Researcher: The target is a DUF5679 domain-containing protein from Pseudomonadota: MVMESLPTFTKPASQRWESIPADIRQRLLSNVWCGQCRHETTITNFSGTIKGGDLLLVGKCAECRSDVARVIEGS

The starting nanobody, numbered sequentially rather than by an antibody scheme, is: QLQLVESGGGLVQAGGSLRLSCTASGSTVGMGWFRQGPGKEREFVAYINFIFGEIYYADSVKGRFTISRDNAKNTLYLQMNSLKSEDTAVYYCAARVDEDERRRVWGKGTRVTVSS

Predicted structure:
């Protein structure tokens, strides 16, 4: 992790994430599909990387603690 | 209270097709289908999150079933193709009313019987 990035984010992912309005960021975090729960959940304890031009968040389901992920497509 | 009314169930031969509908009496943030076969637990079939438009399918139905909605009619559809005997079940519509609410509202179900 480099200085001036969010904890657990790579610098490019941090820059991409911070470019998203805060209200949209909150909705992105709260509408993550949990395959174990079979409904939307909030992602917690997450990290961020850039993969194939998209922002990838990987973390845990707030309800059951199963691994969950969220892809945020690049524009 | 939000009400969900399913329709479109019936008897169909294996290999056939059927379209289920579910009309909601108010706004929702996501809707989907679950099913319960004889002697089995209710299982997930398909779901749409309306906030980001994301669609999810159970592995057992991918490629055969298509979920969609008509916003103007407040109606969710499940197009079921290439039906198999194991698709026999009561199909339930489910909806999430609001982003702050985890509880789902459930319809009464519509029965689908697939005969060989």
């Amino acid at each position: 992790m480099v200085m001036e990035s969010l904890p657990t984010f790579t610098k490019p992912a941090s820059q991409r994430w911070e470019s998203i309005p805060a209200d949209i960021r909150q909705r992105l975090l709260s509408n993550v599909w949990c395959g174990q729960c079979r409904h939307e959940t909030t992602i917690t304890n997450f990290s961020g990387t850039i993969k194939g031009g998209d922002l990838l968040l990987v973390g845990k389901c707030a309800e059951c603690r199963s691994d969950v992920a969220r892809v945020i497509e690049g524009s | 209270q939000l009400q969900l009314v399913e329709s479109g169930g019936g008897l169909v031969q294996a290999g056939g097709s059927l379209r289920l509908s579910c009309t909601a009496s108010g706004s929702t943030v996501g809707m989907g289908w679950f099913r319960q076969g004889p002697g089995k637990e209710r299982e997930f079939v398909a779901y749409i999150n309306f906030i980001f438009g994301e669609i999810y399918y159970a592995d057992s139905v991918k490629g055969r079933f298509t979920i969609s909605r008509d916003n103007a009619k407040n109606t969710l559809y499940l197009q079921m193709n290439s039906l198999k005997s194991e698709d026999t079940a009561v199909y339930y519509c489910a909806a999430r009313v609001d982003e702050d609410e985890r509880r789902r509202v459930w319809g009464k179900g519509t029965r689908v019987t697939v005969s060989s």

Modeller: All structures and binding effects discussed here are computed, not measured.

Researcher: The first variant is F52→Y. The binder's F52 rests against the target's R27, L28 and N31. What does adding a hydroxyl do?

Modeller: Predicted affinity is far lower than for the starting design, which stays. No reliable bound arrangement emerges, so I can only infer that the ring's snug site has no room for a polar tip.

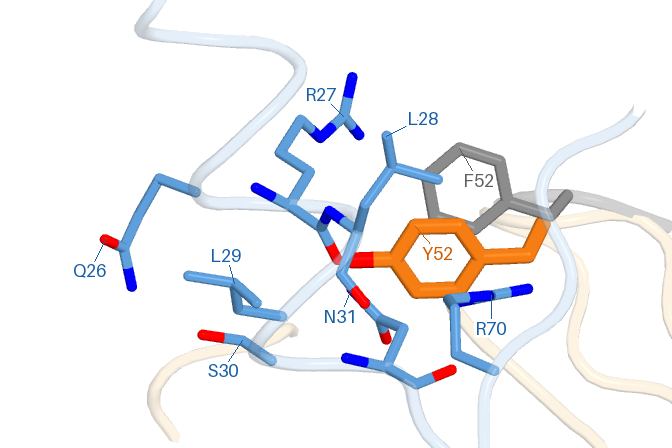
F52→Y overlaid on the earlier pose near target R27, L28 and N31, with the old side chain gray, the new one orange and target residues blue. The close-ups each come from a single predicted structure, whose polar contacts are dashed; some don't hold up in repeat predictions, and the text doesn't count them.

Researcher: What about E99→P with R104→Y? E99 forms a salt bridge with target R27, and R104 hydrogen-bonds to the backbone of target R38.

Modeller: The pair is predicted to bind worse and is dropped. P99 touches R27 without pairing with its charge. Y104 keeps the backbone bond and leans on target H39, while binder F52 gains contact with target R70. The lost salt bridge may outweigh these gains, but this variant cannot separate the edits.

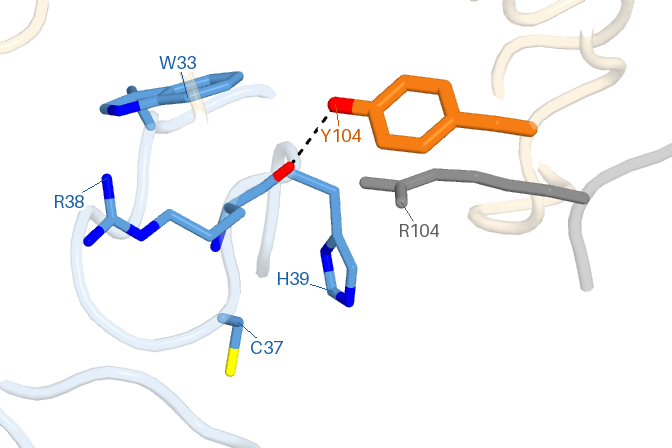
R104→Y beside target W33, R38 and H39.

Researcher: Binder R96 hydrogen-bonds to target N31 and lies against target E40, forming a salt bridge with it. How does R96→G fare?

Modeller: It is expected to hurt badly, so arginine stays. The binder's placement becomes uncertain. Glycine has no side chain to reach either partner, and probably leaves E40 short of a countercharge.

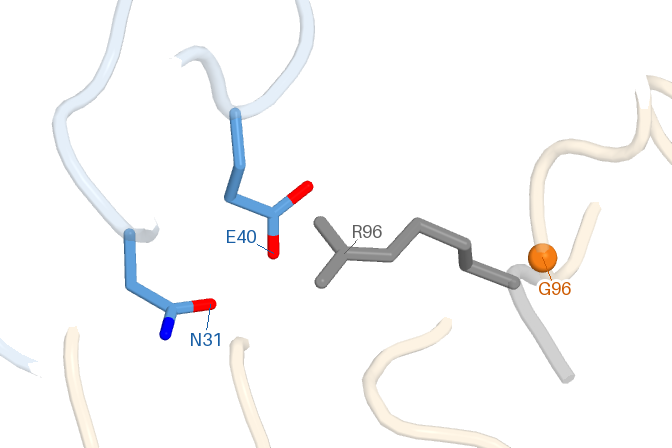
R96→G overlaid on the earlier pose, with target N31 and E40.

Researcher: And E99→P alone, replacing the glutamate that pairs with target R27?

Modeller: Predicted affinity is lower, and the starting design stands. P99 makes no lasting contact with the target. This edit is therefore costly without any change at 104, plausibly because it removes the charge pair and restricts the loop's backbone.

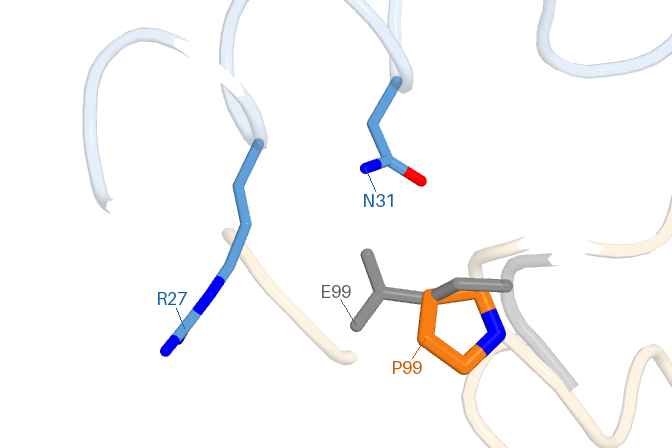
E99→P near target R27 and N31.

Researcher: Binder E54 has a salt bridge to target R70. What happens with E54→D?

Modeller: This variant is predicted to bind better and becomes the best design so far. D54 keeps the salt bridge, and binder F52 now touches R70 too. Aspartate carries the same charge on a side chain one carbon shorter, so it may hold the arginine with less flexibility to give up.

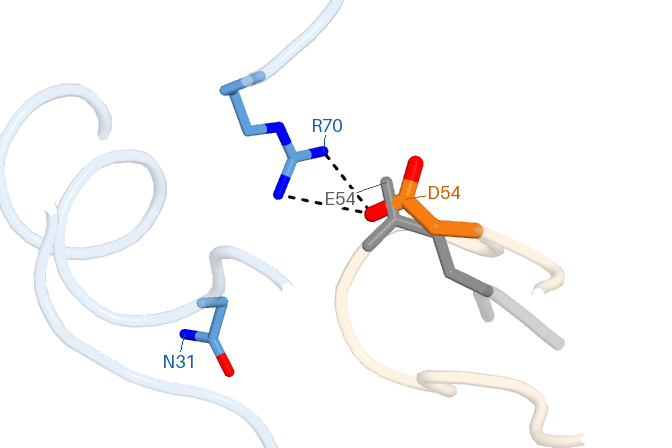
E54→D with target N31 and R70.

Researcher: With D54 in place, the next edit is R102→N. In this design, R102 only grazes target E63.

Modeller: Predicted affinity is higher, so N102 is carried forward with D54. It lies against target H39 and hydrogen-bonds to target E63 and the backbone of target E40, although binder R42 loses a backbone hydrogen bond to target R38. A compact polar group that reaches its partners seems more useful here than a loosely placed charge.

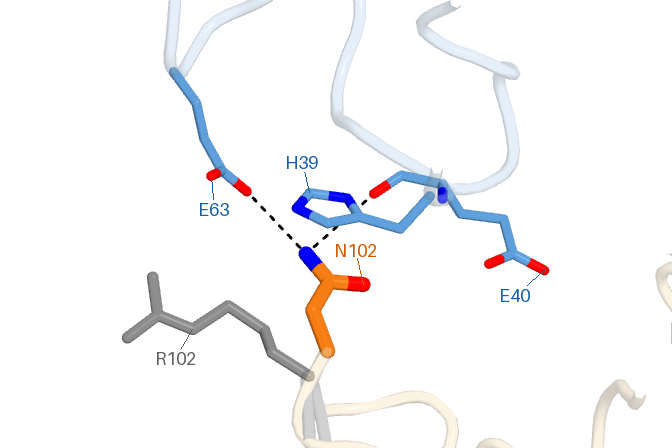
R102→N among target H39, E40 and E63.

Researcher: Binder Y47 sits against target W33 and E40 and hydrogen-bonds to E40. What does Y47→K do?

Modeller: It is predicted to bind far worse, with no dependable pose, and Y47 is retained. Lysine could in principle pair with E40, but a flexible chain is probably a poor substitute for a ring that covers W33 while positioning a hydroxyl.

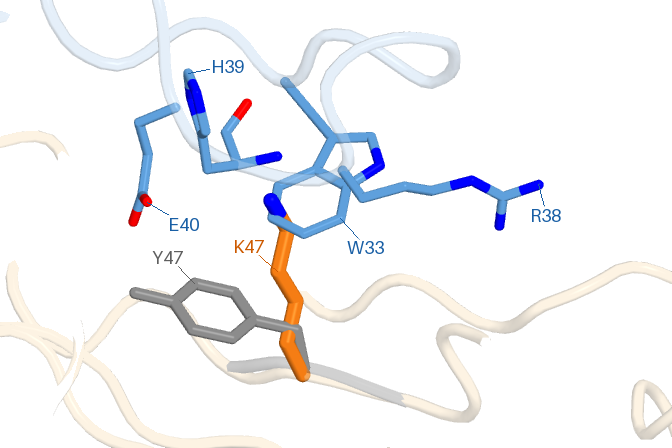
Y47→K overlaid on the earlier pose near target W33 and E40.

Researcher: Next come V97→P and N102→H together. V97 has no persistent target contact, while N102 engages the target's H39, E40 and E63.

Modeller: Together they are expected to hurt greatly, and the variant is set aside. Neither new residue holds a target contact. Binder E99 loses its bonds to target R27 and N31, while binder I51 and E101 meet R27 instead. That suggests a rearranged loop, though the pair alone cannot show which edit is responsible.

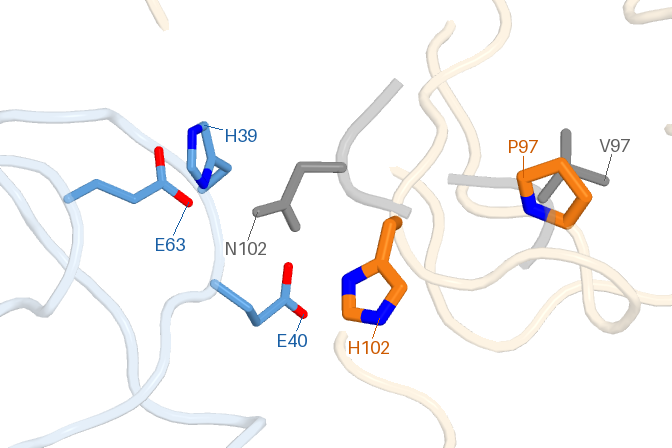
V97→P and N102→H, with target H39, E40 and E63.

Researcher: What if the only edit is V97→P, at that position with no regular contact?

Modeller: Predicted affinity is lower, though by less than for the pair, so valine stays. P97 still has no stable contact. Binder E101 again takes over target R27 as E99 loses R27 and N31. Binder N102 slips off target H39, which gains a hydrogen bond from binder R104. Proline apparently reshapes the loop and displaces its neighbours, and histidine seems to add a cost in that setting.

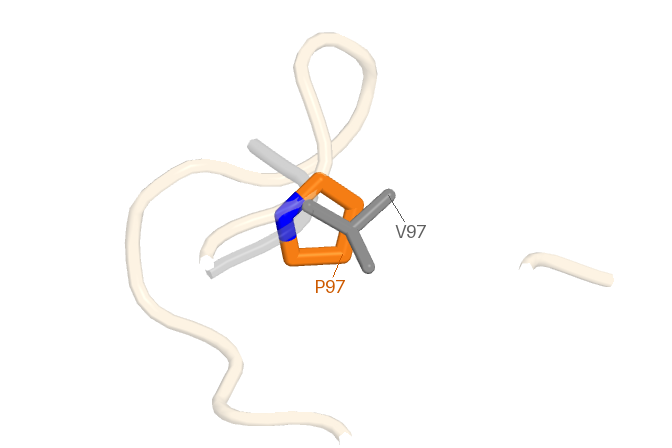
V97→P, with no target residue close enough to be drawn.

Researcher: Binder Y56 leans on target W33. How about Y56→I?

Modeller: The variant is predicted to bind much worse and is not kept. Its bound position is unresolved. Isoleucine is hydrophobic, but its short, branched shape probably cannot match the reach and flat face that tyrosine offers the tryptophan.

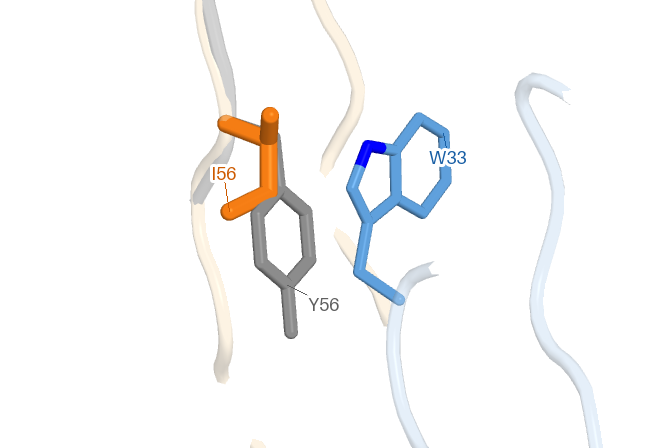
Y56→I overlaid on the earlier pose beside target W33.

Researcher: Now F52→P with R104→I. F52 touches target R27, L28, N31 and R70, and R104 bonds to the backbone of target R38 and rests on target H39.

Modeller: Predicted affinity is far lower, so both edits are discarded. There is no trustworthy pose to read contacts from. Proline removes a broad aromatic surface and isoleucine removes reach and hydrogen-bond donors, so either or both could be responsible.

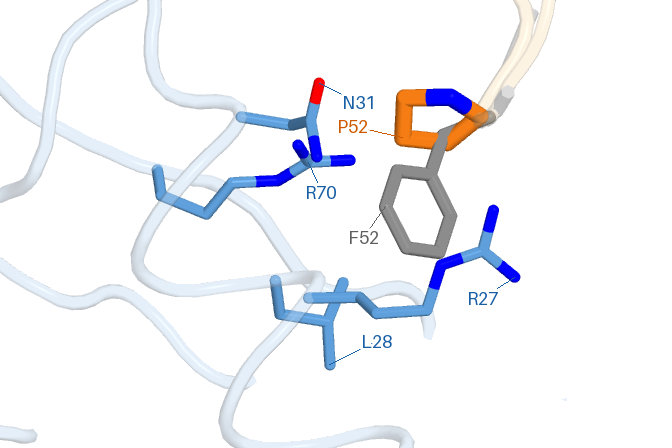
F52→P overlaid on the earlier pose, with target R27, L28, N31 and R70.

Researcher: Binder N49 hydrogen-bonds to both N31 and E40 of the target. What comes of N49→S?

Modeller: It is expected to hurt severely, and N49 remains. S49 only brushes E40. Binder F52 loses target R70, and binder R104 trades its bond to target R38 for a salt bridge with E40, while binder R42 regains its backbone bond to R38. Serine is likely too short to span the two partners that asparagine's amide links.

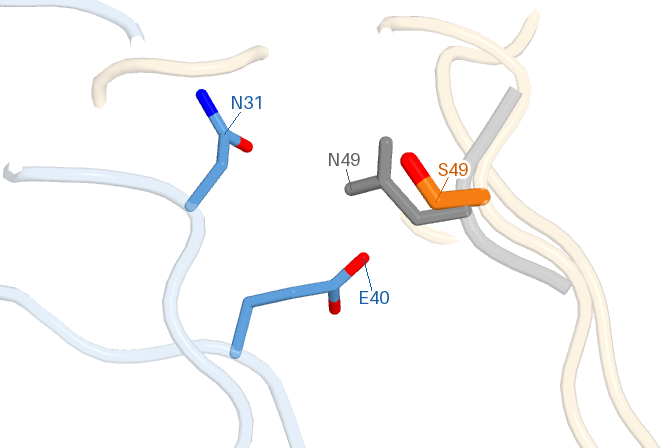
N49→S with target N31 and E40.

Researcher: Suppose N49→S is combined with R96→N. Both original residues bond to target N31 and E40.

Modeller: This too is predicted to bind far worse, leaving the best design so far unchanged. No convincing complex emerges. N49→S is already costly alone, so the share of R96→N is unclear, though it does remove a positive charge beside E40.

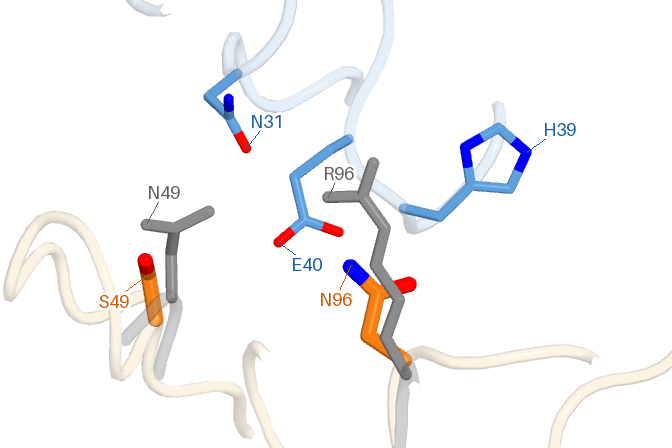
N49→S and R96→N overlaid on the earlier pose near target N31 and E40.

Researcher: What about Y47→M with Y56→W? Both tyrosines contact target W33, and Y47 also touches and hydrogen-bonds to target E40.

Modeller: Predicted affinity is much lower, and both tyrosines stay. The binder cannot be placed with confidence. Methionine lacks the ring and hydroxyl, and tryptophan may be too bulky at 56, but neither edit is seen alone.

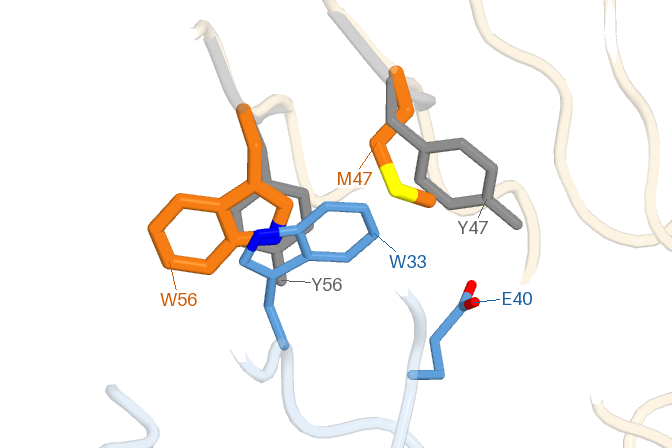
Y47→M and Y56→W overlaid on the earlier pose, with target W33 and E40.

Researcher: Then R104→N, replacing the arginine that bonds to the target's R38 backbone and lies along its H39?

Modeller: That is expected to hurt a great deal and is not adopted. With no reliable pose the reason is tentative, but asparagine may be too small to cover this patch.

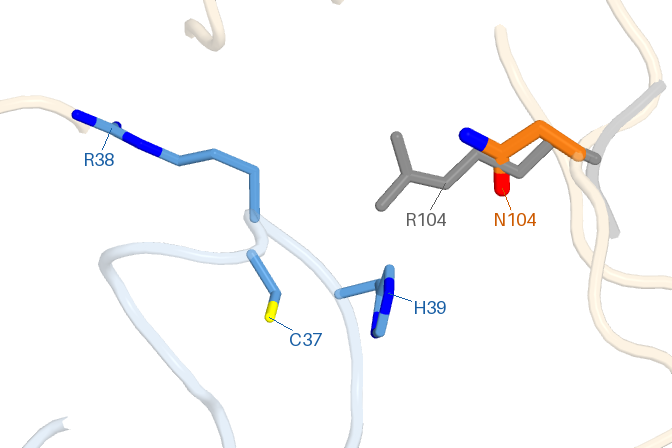
R104→N overlaid on the earlier pose beside target C37, R38 and H39.

Researcher: How do N102→H and R104→F fare together? N102 bonds to target E63 and the E40 backbone, R104 bonds to the target's R38 backbone, and both touch target H39.

Modeller: The pair is predicted to bind better, and both edits are kept. H102 hydrogen-bonds to the backbones of target S30 and E40 and nestles against E40 and T41. F104 lies against target W33 and H39. Elsewhere, binder F34 gains packing with target R38, and binder N49 with E40. Binder F52 loses target R70, R96 loses its packing against E40, and E99 its bond to target N31.

Phenylalanine may extend the aromatic cluster around W33 while histidine settles into a new site. Histidine makes no lasting contacts alongside P97, so its fit seems to depend on the surrounding loop, and neither edit can take sole credit.

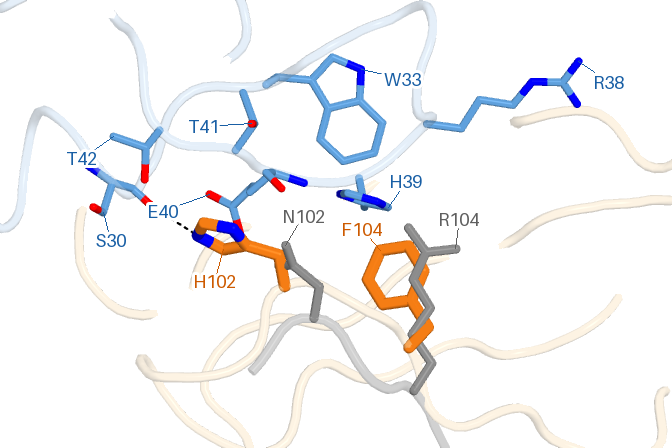
N102→H and R104→F among target S30, W33, H39, E40 and T41.

Researcher: On that design, what does D54→Q do? D54 forms the salt bridge with target R70.

Modeller: Predicted affinity is far lower, with no well-defined pose, so D54 stays. Glutamine is about as long as glutamate but neutral. Since both acids pair with R70, the negative charge is probably what matters most here.

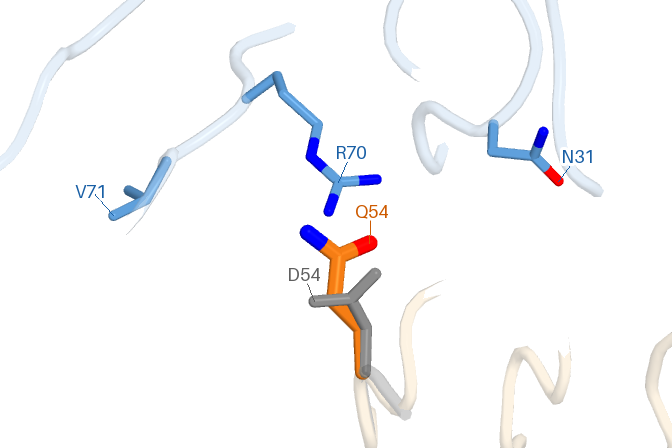
D54→Q overlaid on the earlier pose near target N31, R70 and V71.

Researcher: Which design ranks highest overall?

Modeller: The one carrying E54→D, R102→H and R104→F relative to the start. It is predicted to bind far better than the starting design, with a confidently modelled interface. Its sequence is: QLQLVESGGGLVQAGGSLRLSCTASGSTVGMGWFRQGPGKEREFVAYINFIFGDIYYADSVKGRFTISRDNAKNTLYLQMNSLKSEDTAVYYCAARVDEDEHRFVWGKGTRVTVSS

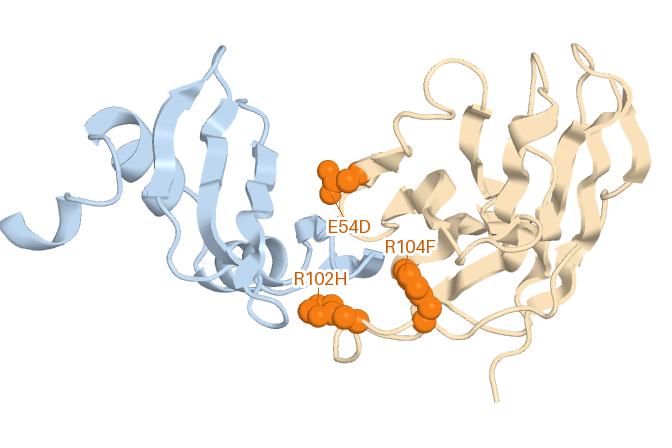
The whole final complex, with the target pale blue, the binder pale orange and side chains that differ from the start as orange spheres.

Researcher: What does this target want from a binder?

Modeller: The predictions favor aromatic rings around target W33, supplied by binder F44, Y47, Y56 and F104, with binder F34 and the R42 backbone holding target R38 nearby. Target N31 and E40 call for polar partners with the right reach: the binder's N49 amide and positively charged R96 for both, and its Y47 hydroxyl for E40.

They also favor phenylalanine at binder position 52 against target R27, L28 and N31, flanked by two acids, binder D54 for target R70 and binder E99 for R27. Binder position 102 suits a compact side chain that can bond to the target backbone, with histidine ranking best when paired with F104.

On the binder, the predictions argue against proline at 97 or 99, a hydroxyl on the ring at 52, a neutral residue at 54, smaller side chains at 49 or 96, asparagine at 104, and giving up the tyrosine ring at 47 or 56.